Side-chain changes in a minibinder against response regulator Rcp1

The target is the bacterial response regulator Rcp1: MNSSPRRLLVVDDDADEVLFVENAFKGASTPIEIRHADNGEAALAAIRSFNPGLILLDLNMPGMDGRDVLRAIKGNDETCGYATVIFSSSEQRADIDACYRDNANAYVVKPRSSEGYRVLAENITRFWFETARL

The starting minibinder is: SKRYKFKAIYINDGEEVPMYFKTNSNGLTLEELFAPVEKYVKNFLISQGISPDKLLKIEVEQI

Predicted starting complex, target first:
């Protein structure tokens, strides 16, 4: 079986946002190991040490912004295969289009409610971690 | 595994809106991916407060 590892890397500098995301994913029907990185350098290091099945990447971080992290992941032969979902409050078409040009696997706008977070976390868990589980 | 780009088109506030995502098949045939992909898209709409009945179609391209 060649399913993705059940490991989620959350890249976001907002500690309150990370807590909401972690709680939503821990409430999902399938257990997922979660690691957090609060900046781009930590994220790149964590990819190597944690070998995540999915990266949930915020765009707005101090220093190395999320698009720089996305380009670093997708521009390196050793890491470009890691599924990377952008998770951003931006709904601007320009931001979405830029991320897809940089080979993001998906772009997800942050929900406006805790129910939205719960539904999203279950949906990501079932599709990105479970779909290839035949 | 083969890789696919999906384009889902849904109605939001009277306008057609595209949603894209790329994934590998992980050993599934395209036929086997159809139901999980449709469910993924419909649940994405629900997470955004949009009725899943607003989904018009899903297109696929092998990449």

All structures and outcomes here are computed predictions, not laboratory measurements.

The first design makes the changes N12K + F21I in the binder. N12, on strand 1, has no steady partner, while F21, on strand 2, rests against target A106 and F127. The modelled interaction gets stronger, and both changes are kept. K12 forms a salt bridge with target E91, and I21 meets target F127 and W128. Either the charge pair or the altered hydrophobic fit could explain the gain.

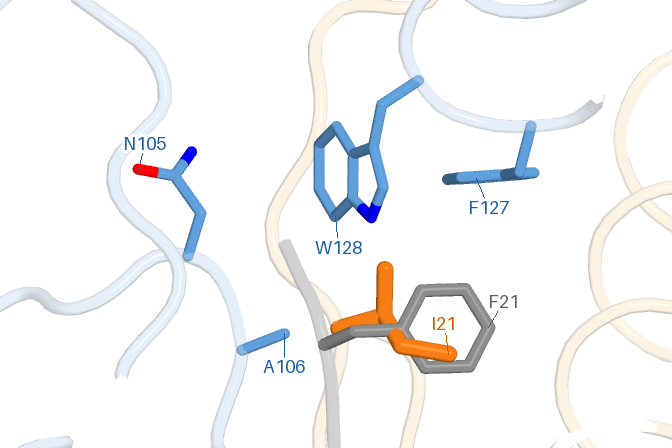
F21I near target N105, A106, F127 and W128, with the old side chain gray, the new one orange and the target's residues blue. Here and below, any dashes link polar atoms that lie close in one sampled model; some don't hold up in repeat predictions, and the text doesn't count them.

Next, K22Y + N26P is applied to the best design so far. K22, on strand 2, hydrogen-bonds to target Y100, N103 and N105, and loop residue N26 to the backbone of target A132 and R133. The pair is predicted to be deleterious and is dropped. Y22 lies against Y100 but keeps only the main-chain bonds to N105, and P26 has no steady contact. Lost hydrogen bonds may contribute, though the two changes cannot be separated.

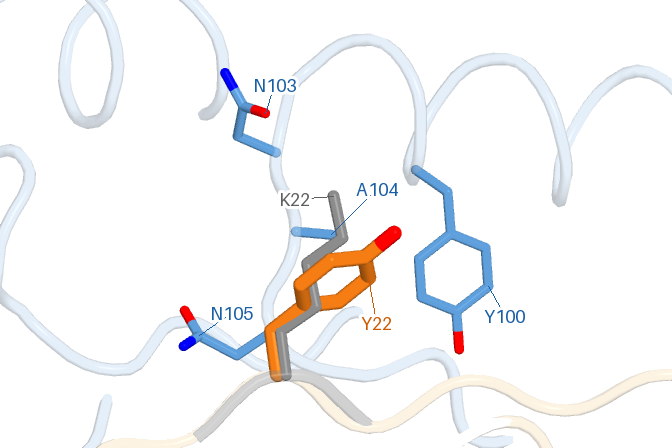
K22Y beside target Y100, N103, A104 and N105.

K22I alters the same lysine alone. It is predicted to be neutral, so K22 stays. Isoleucine also keeps just the main-chain bonds to target N105, suggesting that the lysine's other bonds are dispensable.

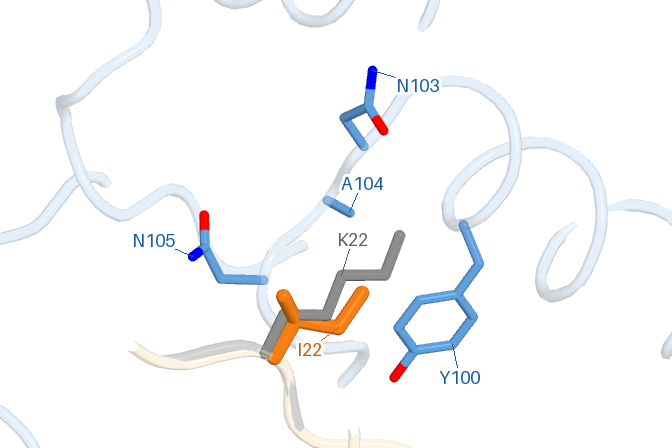
K22I beside target Y100, N103, A104 and N105.

I21A + K39M replaces the isoleucine against target F127 and W128, along with a helix lysine that grazes target N123. Expected affinity is about the same, and neither change is kept. A21 retains W128, and M39 remains peripheral. Binder F6 and T23 now reach F127, perhaps compensating for the smaller side chain.

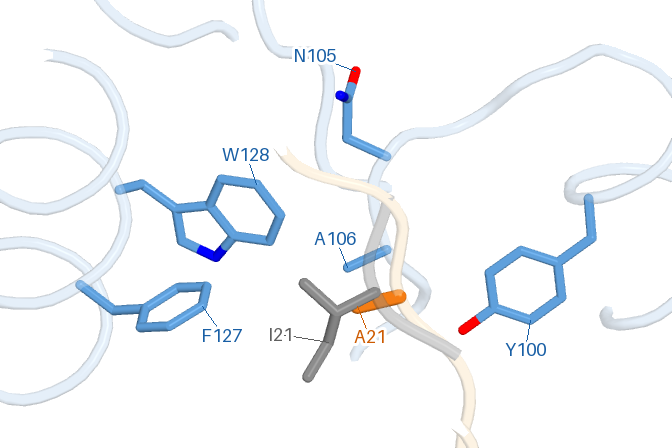
I21A near target A106, F127 and W128.

F44Y adds a hydroxyl to a helix residue that leans on target V108. This design is predicted to bind much more tightly and becomes the best so far. Y44 preserves the V108 contact and hydrogen-bonds to the backbone of target V109. The ring probably holds the hydroxyl ready, so the new bond costs little rearrangement.

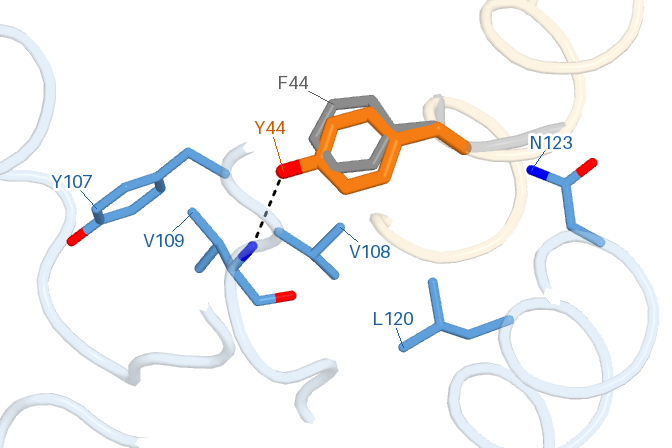
F44Y near target Y107, V108 and V109.

P36L + K39E also alters the helix, where P36 touches target F127 and T131 and K39 brushes target N123. The combination is expected to enhance affinity and is carried forward. L36 contacts F127, E39 lightly touches target N123 and R126, and binder Y40 loses a hydrogen bond to target W128. These contacts do not readily explain the gain. Leucine may suit the helix better than proline, or glutamate may complement the positive R126.

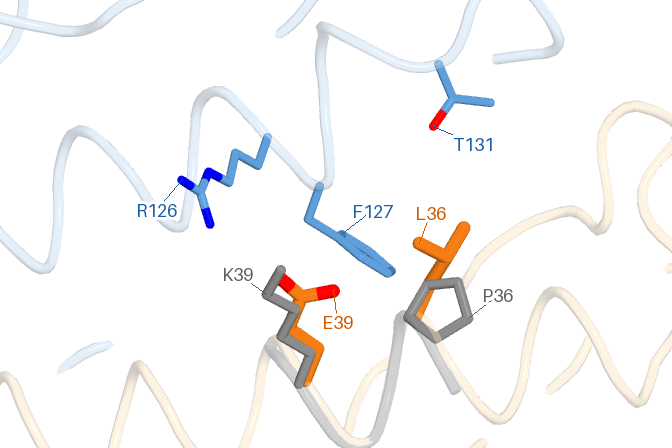
P36L + K39E near target R126, F127 and T131.

In N26Q + Y40Q, the loop asparagine being replaced now only skims target L134, whereas the helix tyrosine lies against target N123 and F127, with a backbone hydrogen bond to N123. The design is far inferior by the score and is discarded. It cannot be placed reliably on the target, so its contacts are unknown. Losing the aromatic ring at position 40 is the likelier cause.

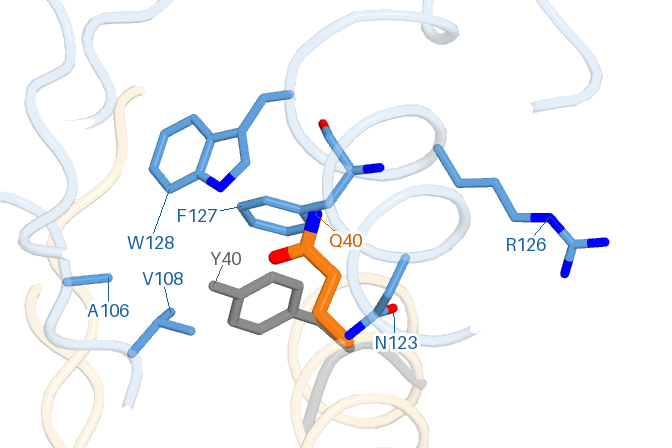
Y40Q laid onto the earlier design's pose, near target N123, F127 and W128.

T23V + Y40F removes the hydroxyls from that tyrosine and from T23, a strand 2 neighbor of target W128. The modelled interaction holds about steady, and the pair is not adopted. V23 adds target F127 and F40 adds target I124, while binder I21 loses W128, so packing may simply be redistributed.

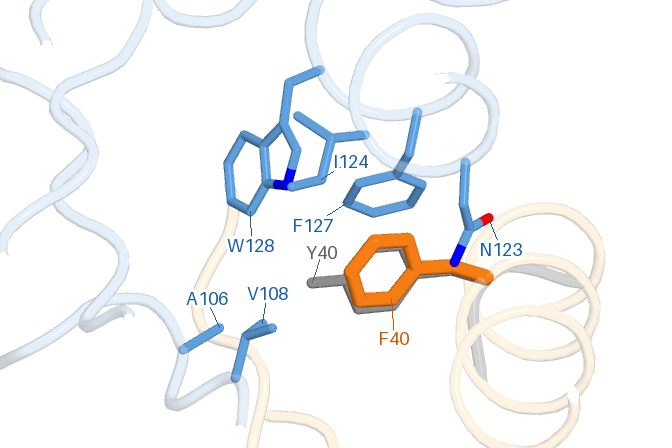
Y40F near target N123, I124, F127 and W128.

Y20I + V37R changes a strand 2 residue lying on target Y100 and a helix residue touching target F127. Predicted binding is much weaker, and both changes are rejected. The new residues keep these partners, but binder K22 loses its bond to target N103 and binder L36 leaves F127. A charge beside the hydrophobic patch may be costly, as may losing the ring against Y100.

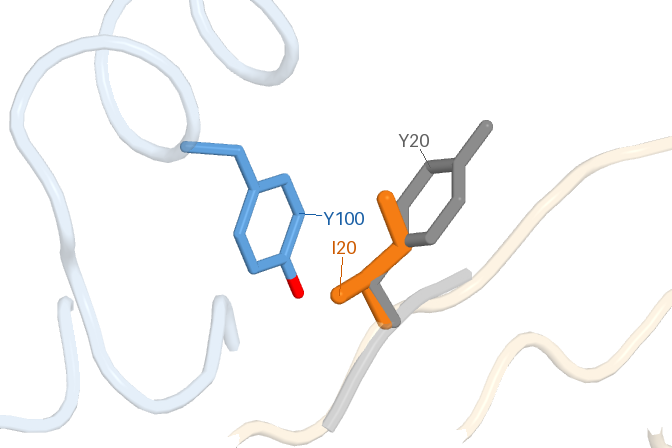
Y20I beside target Y100.

I21L + N26D revisits the isoleucine on target F127 and W128 and the asparagine near target L134. The result is level by the score and is set aside. L21 reaches both aromatic residues, while D26 only brushes target N2 and A132. Leucine apparently serves as well as isoleucine here.

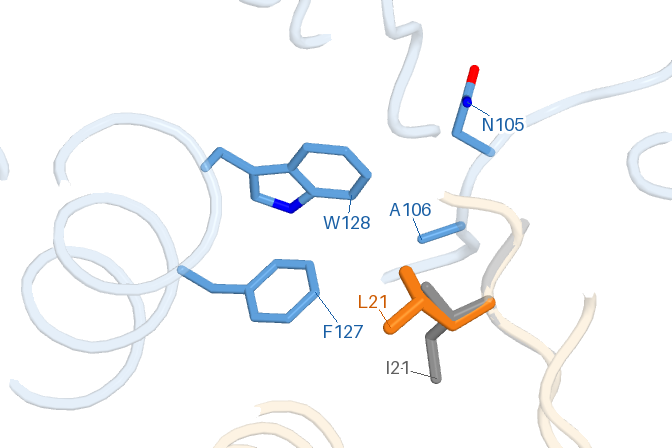
I21L near target N105, A106, F127 and W128.

S25D puts a charge on a loop position with no steady target contact. The change is predicted to be neutral and is not retained. Binder Y40 regains its bond to target W128, but D25 finds no partner, which probably explains the lack of effect.

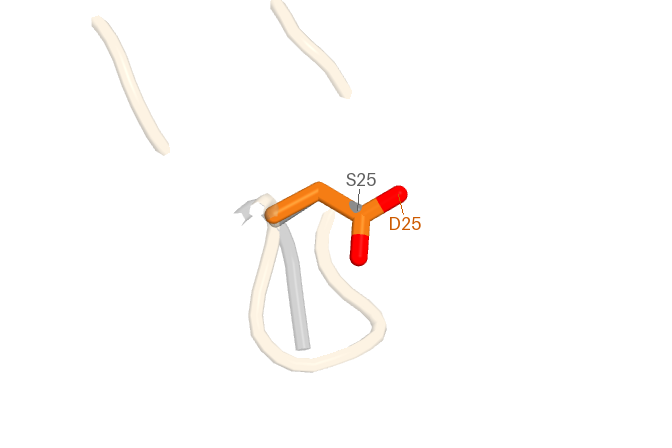
S25D, with no target residue close enough to be drawn.

E39A + Y40F trims two helix residues, one at the edge of target N123 and R126, the other against target N123 and F127. Expected affinity hardly moves, so the best design so far stands. A39 still grazes N123, and F40 again adds target I124. The charge at position 39 seems to matter little.

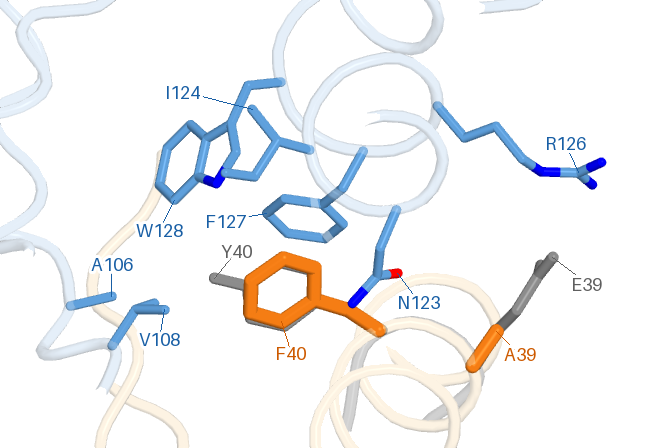
E39A + Y40F near target N123, I124, R126 and F127.

Farther along the helix, N43L + S47R replaces an asparagine on target N123 and a serine nestled among target G116, V119 and L120. The modelled interaction gets much weaker, and the pair is dropped. Both new residues keep those neighbors, but binder I46 loses target V119, and binder Y40 and Q48 lose their bonds to target N123 and V109, respectively. The long arginine may push the helix away, although L43 could share the blame.

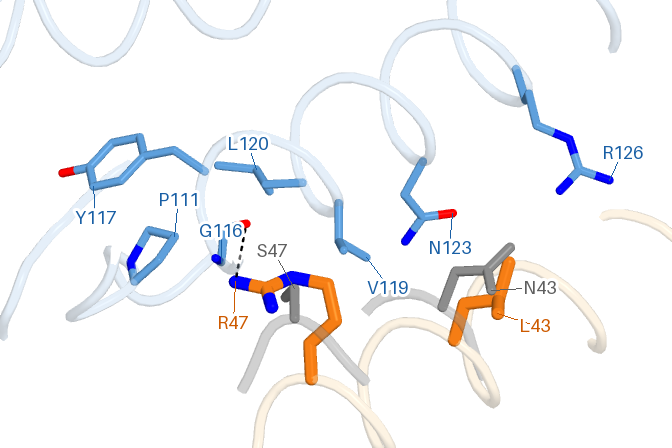
N43L + S47R near target G116, V119, L120 and N123.

K22Y + N43E changes the lysine bonded to target Y100, N103 and N105 together with the asparagine on target N123. This is expected to reduce affinity sharply and is not kept. Y22 rests on Y100 with only its N105 bonds intact, and E43 still meets N123. Binder Y44 loses its bond to target V109 and binder I46 leaves target V119, suggesting a disturbed helix, but neither change can be singled out.

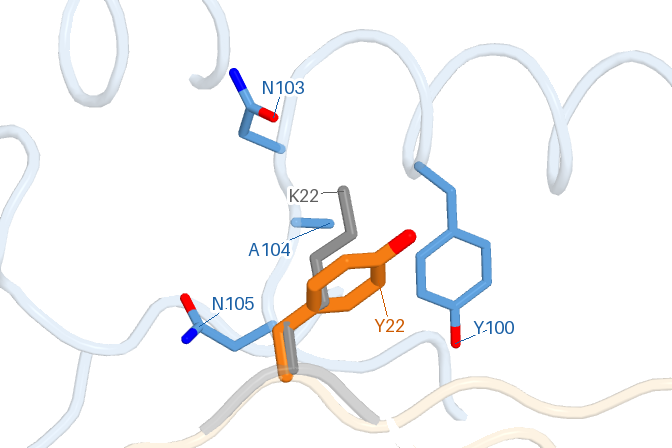
K22Y near target Y100, N103, A104 and N105.

S47F + Q48Y places rings where serine touches target G116, V119 and L120 and glutamine bonds to the backbone of target V109. The pair is predicted to be strongly deleterious and is rejected. F47 exchanges L120 for target P111, Y48 keeps the bond and lies against V109, and binder I46 again loses V119. As with arginine, position 47 may lack room for a large side chain.

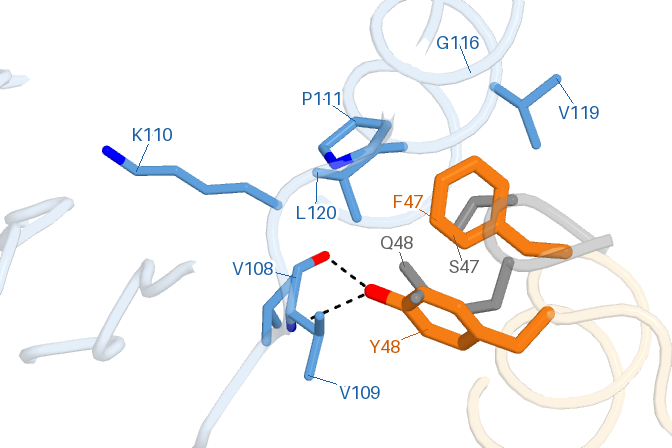
S47F + Q48Y near target V109, P111, G116, V119 and L120.

Y40F on its own changes the tyrosine against target N123 and F127. Predicted binding is about equally tight, and Y40 stays. F40 preserves those contacts and adds target I124, implying that the hydroxyl is unnecessary.

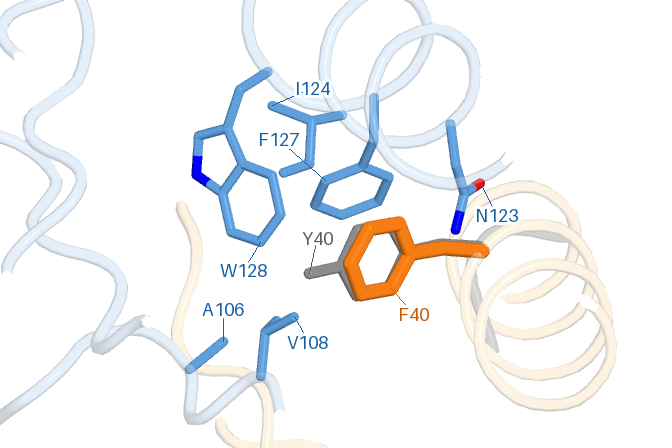
Y40F among target N123, I124, F127 and W128.

L28M + L36F alters a loop leucine that skims target T131 and the helix leucine on target F127. The design is comparable by the score and is not adopted. M28 stays marginal, while F36 spreads across target F127, T131 and L134. The extra bulk appears to be tolerated without benefit.

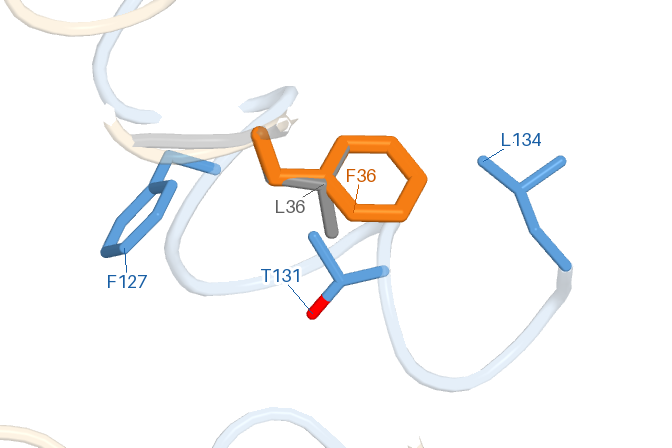
L36F near target F127, T131 and L134.

The best design overall carries N12K + F21I + P36L + K39E + F44Y and is predicted, with a confidently modelled interface, to bind far more tightly than the start: SKRYKFKAIYIKDGEEVPMYIKTNSNGLTLEELFALVEEYVKNYLISQGISPDKLLKIEVEQI

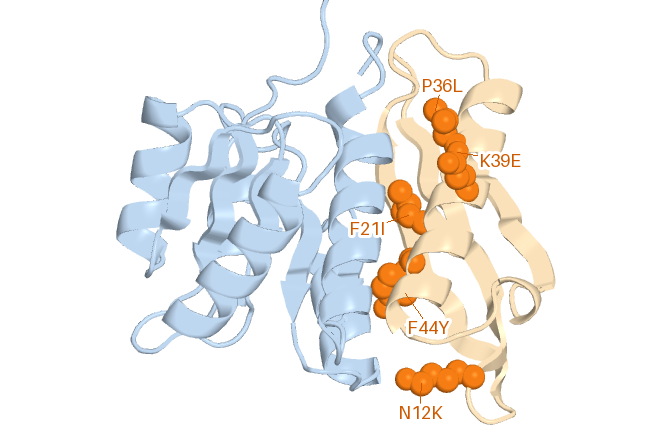
The final complex, with the target pale blue, the binder pale orange and the side chains that differ from the start as orange spheres.

Against Rcp1, the predictions most clearly favor tyrosine at binder position 44, touching target V108 and bonding to the V109 backbone. They also favor hydrophobic cover for target F127 and W128, supplied by aliphatic residues at binder positions 21 and 37, leucine or phenylalanine at 36, and an aromatic ring at 40. Strand 2 attaches through Y20 on target Y100 and the main chain of residue 22 on target N105, and a lysine at 12 may help by pairing with target E91. Along the helix, the favored design keeps N43, I46, a small S47 and the hydrogen-bonding Q48. The warnings all come from paired changes and are therefore less certain: avoid bulk at 47, arginine at 37, tyrosine at 22 or 48, leucine or glutamate at 43, proline at 26, and loss of the rings at 20 and 40.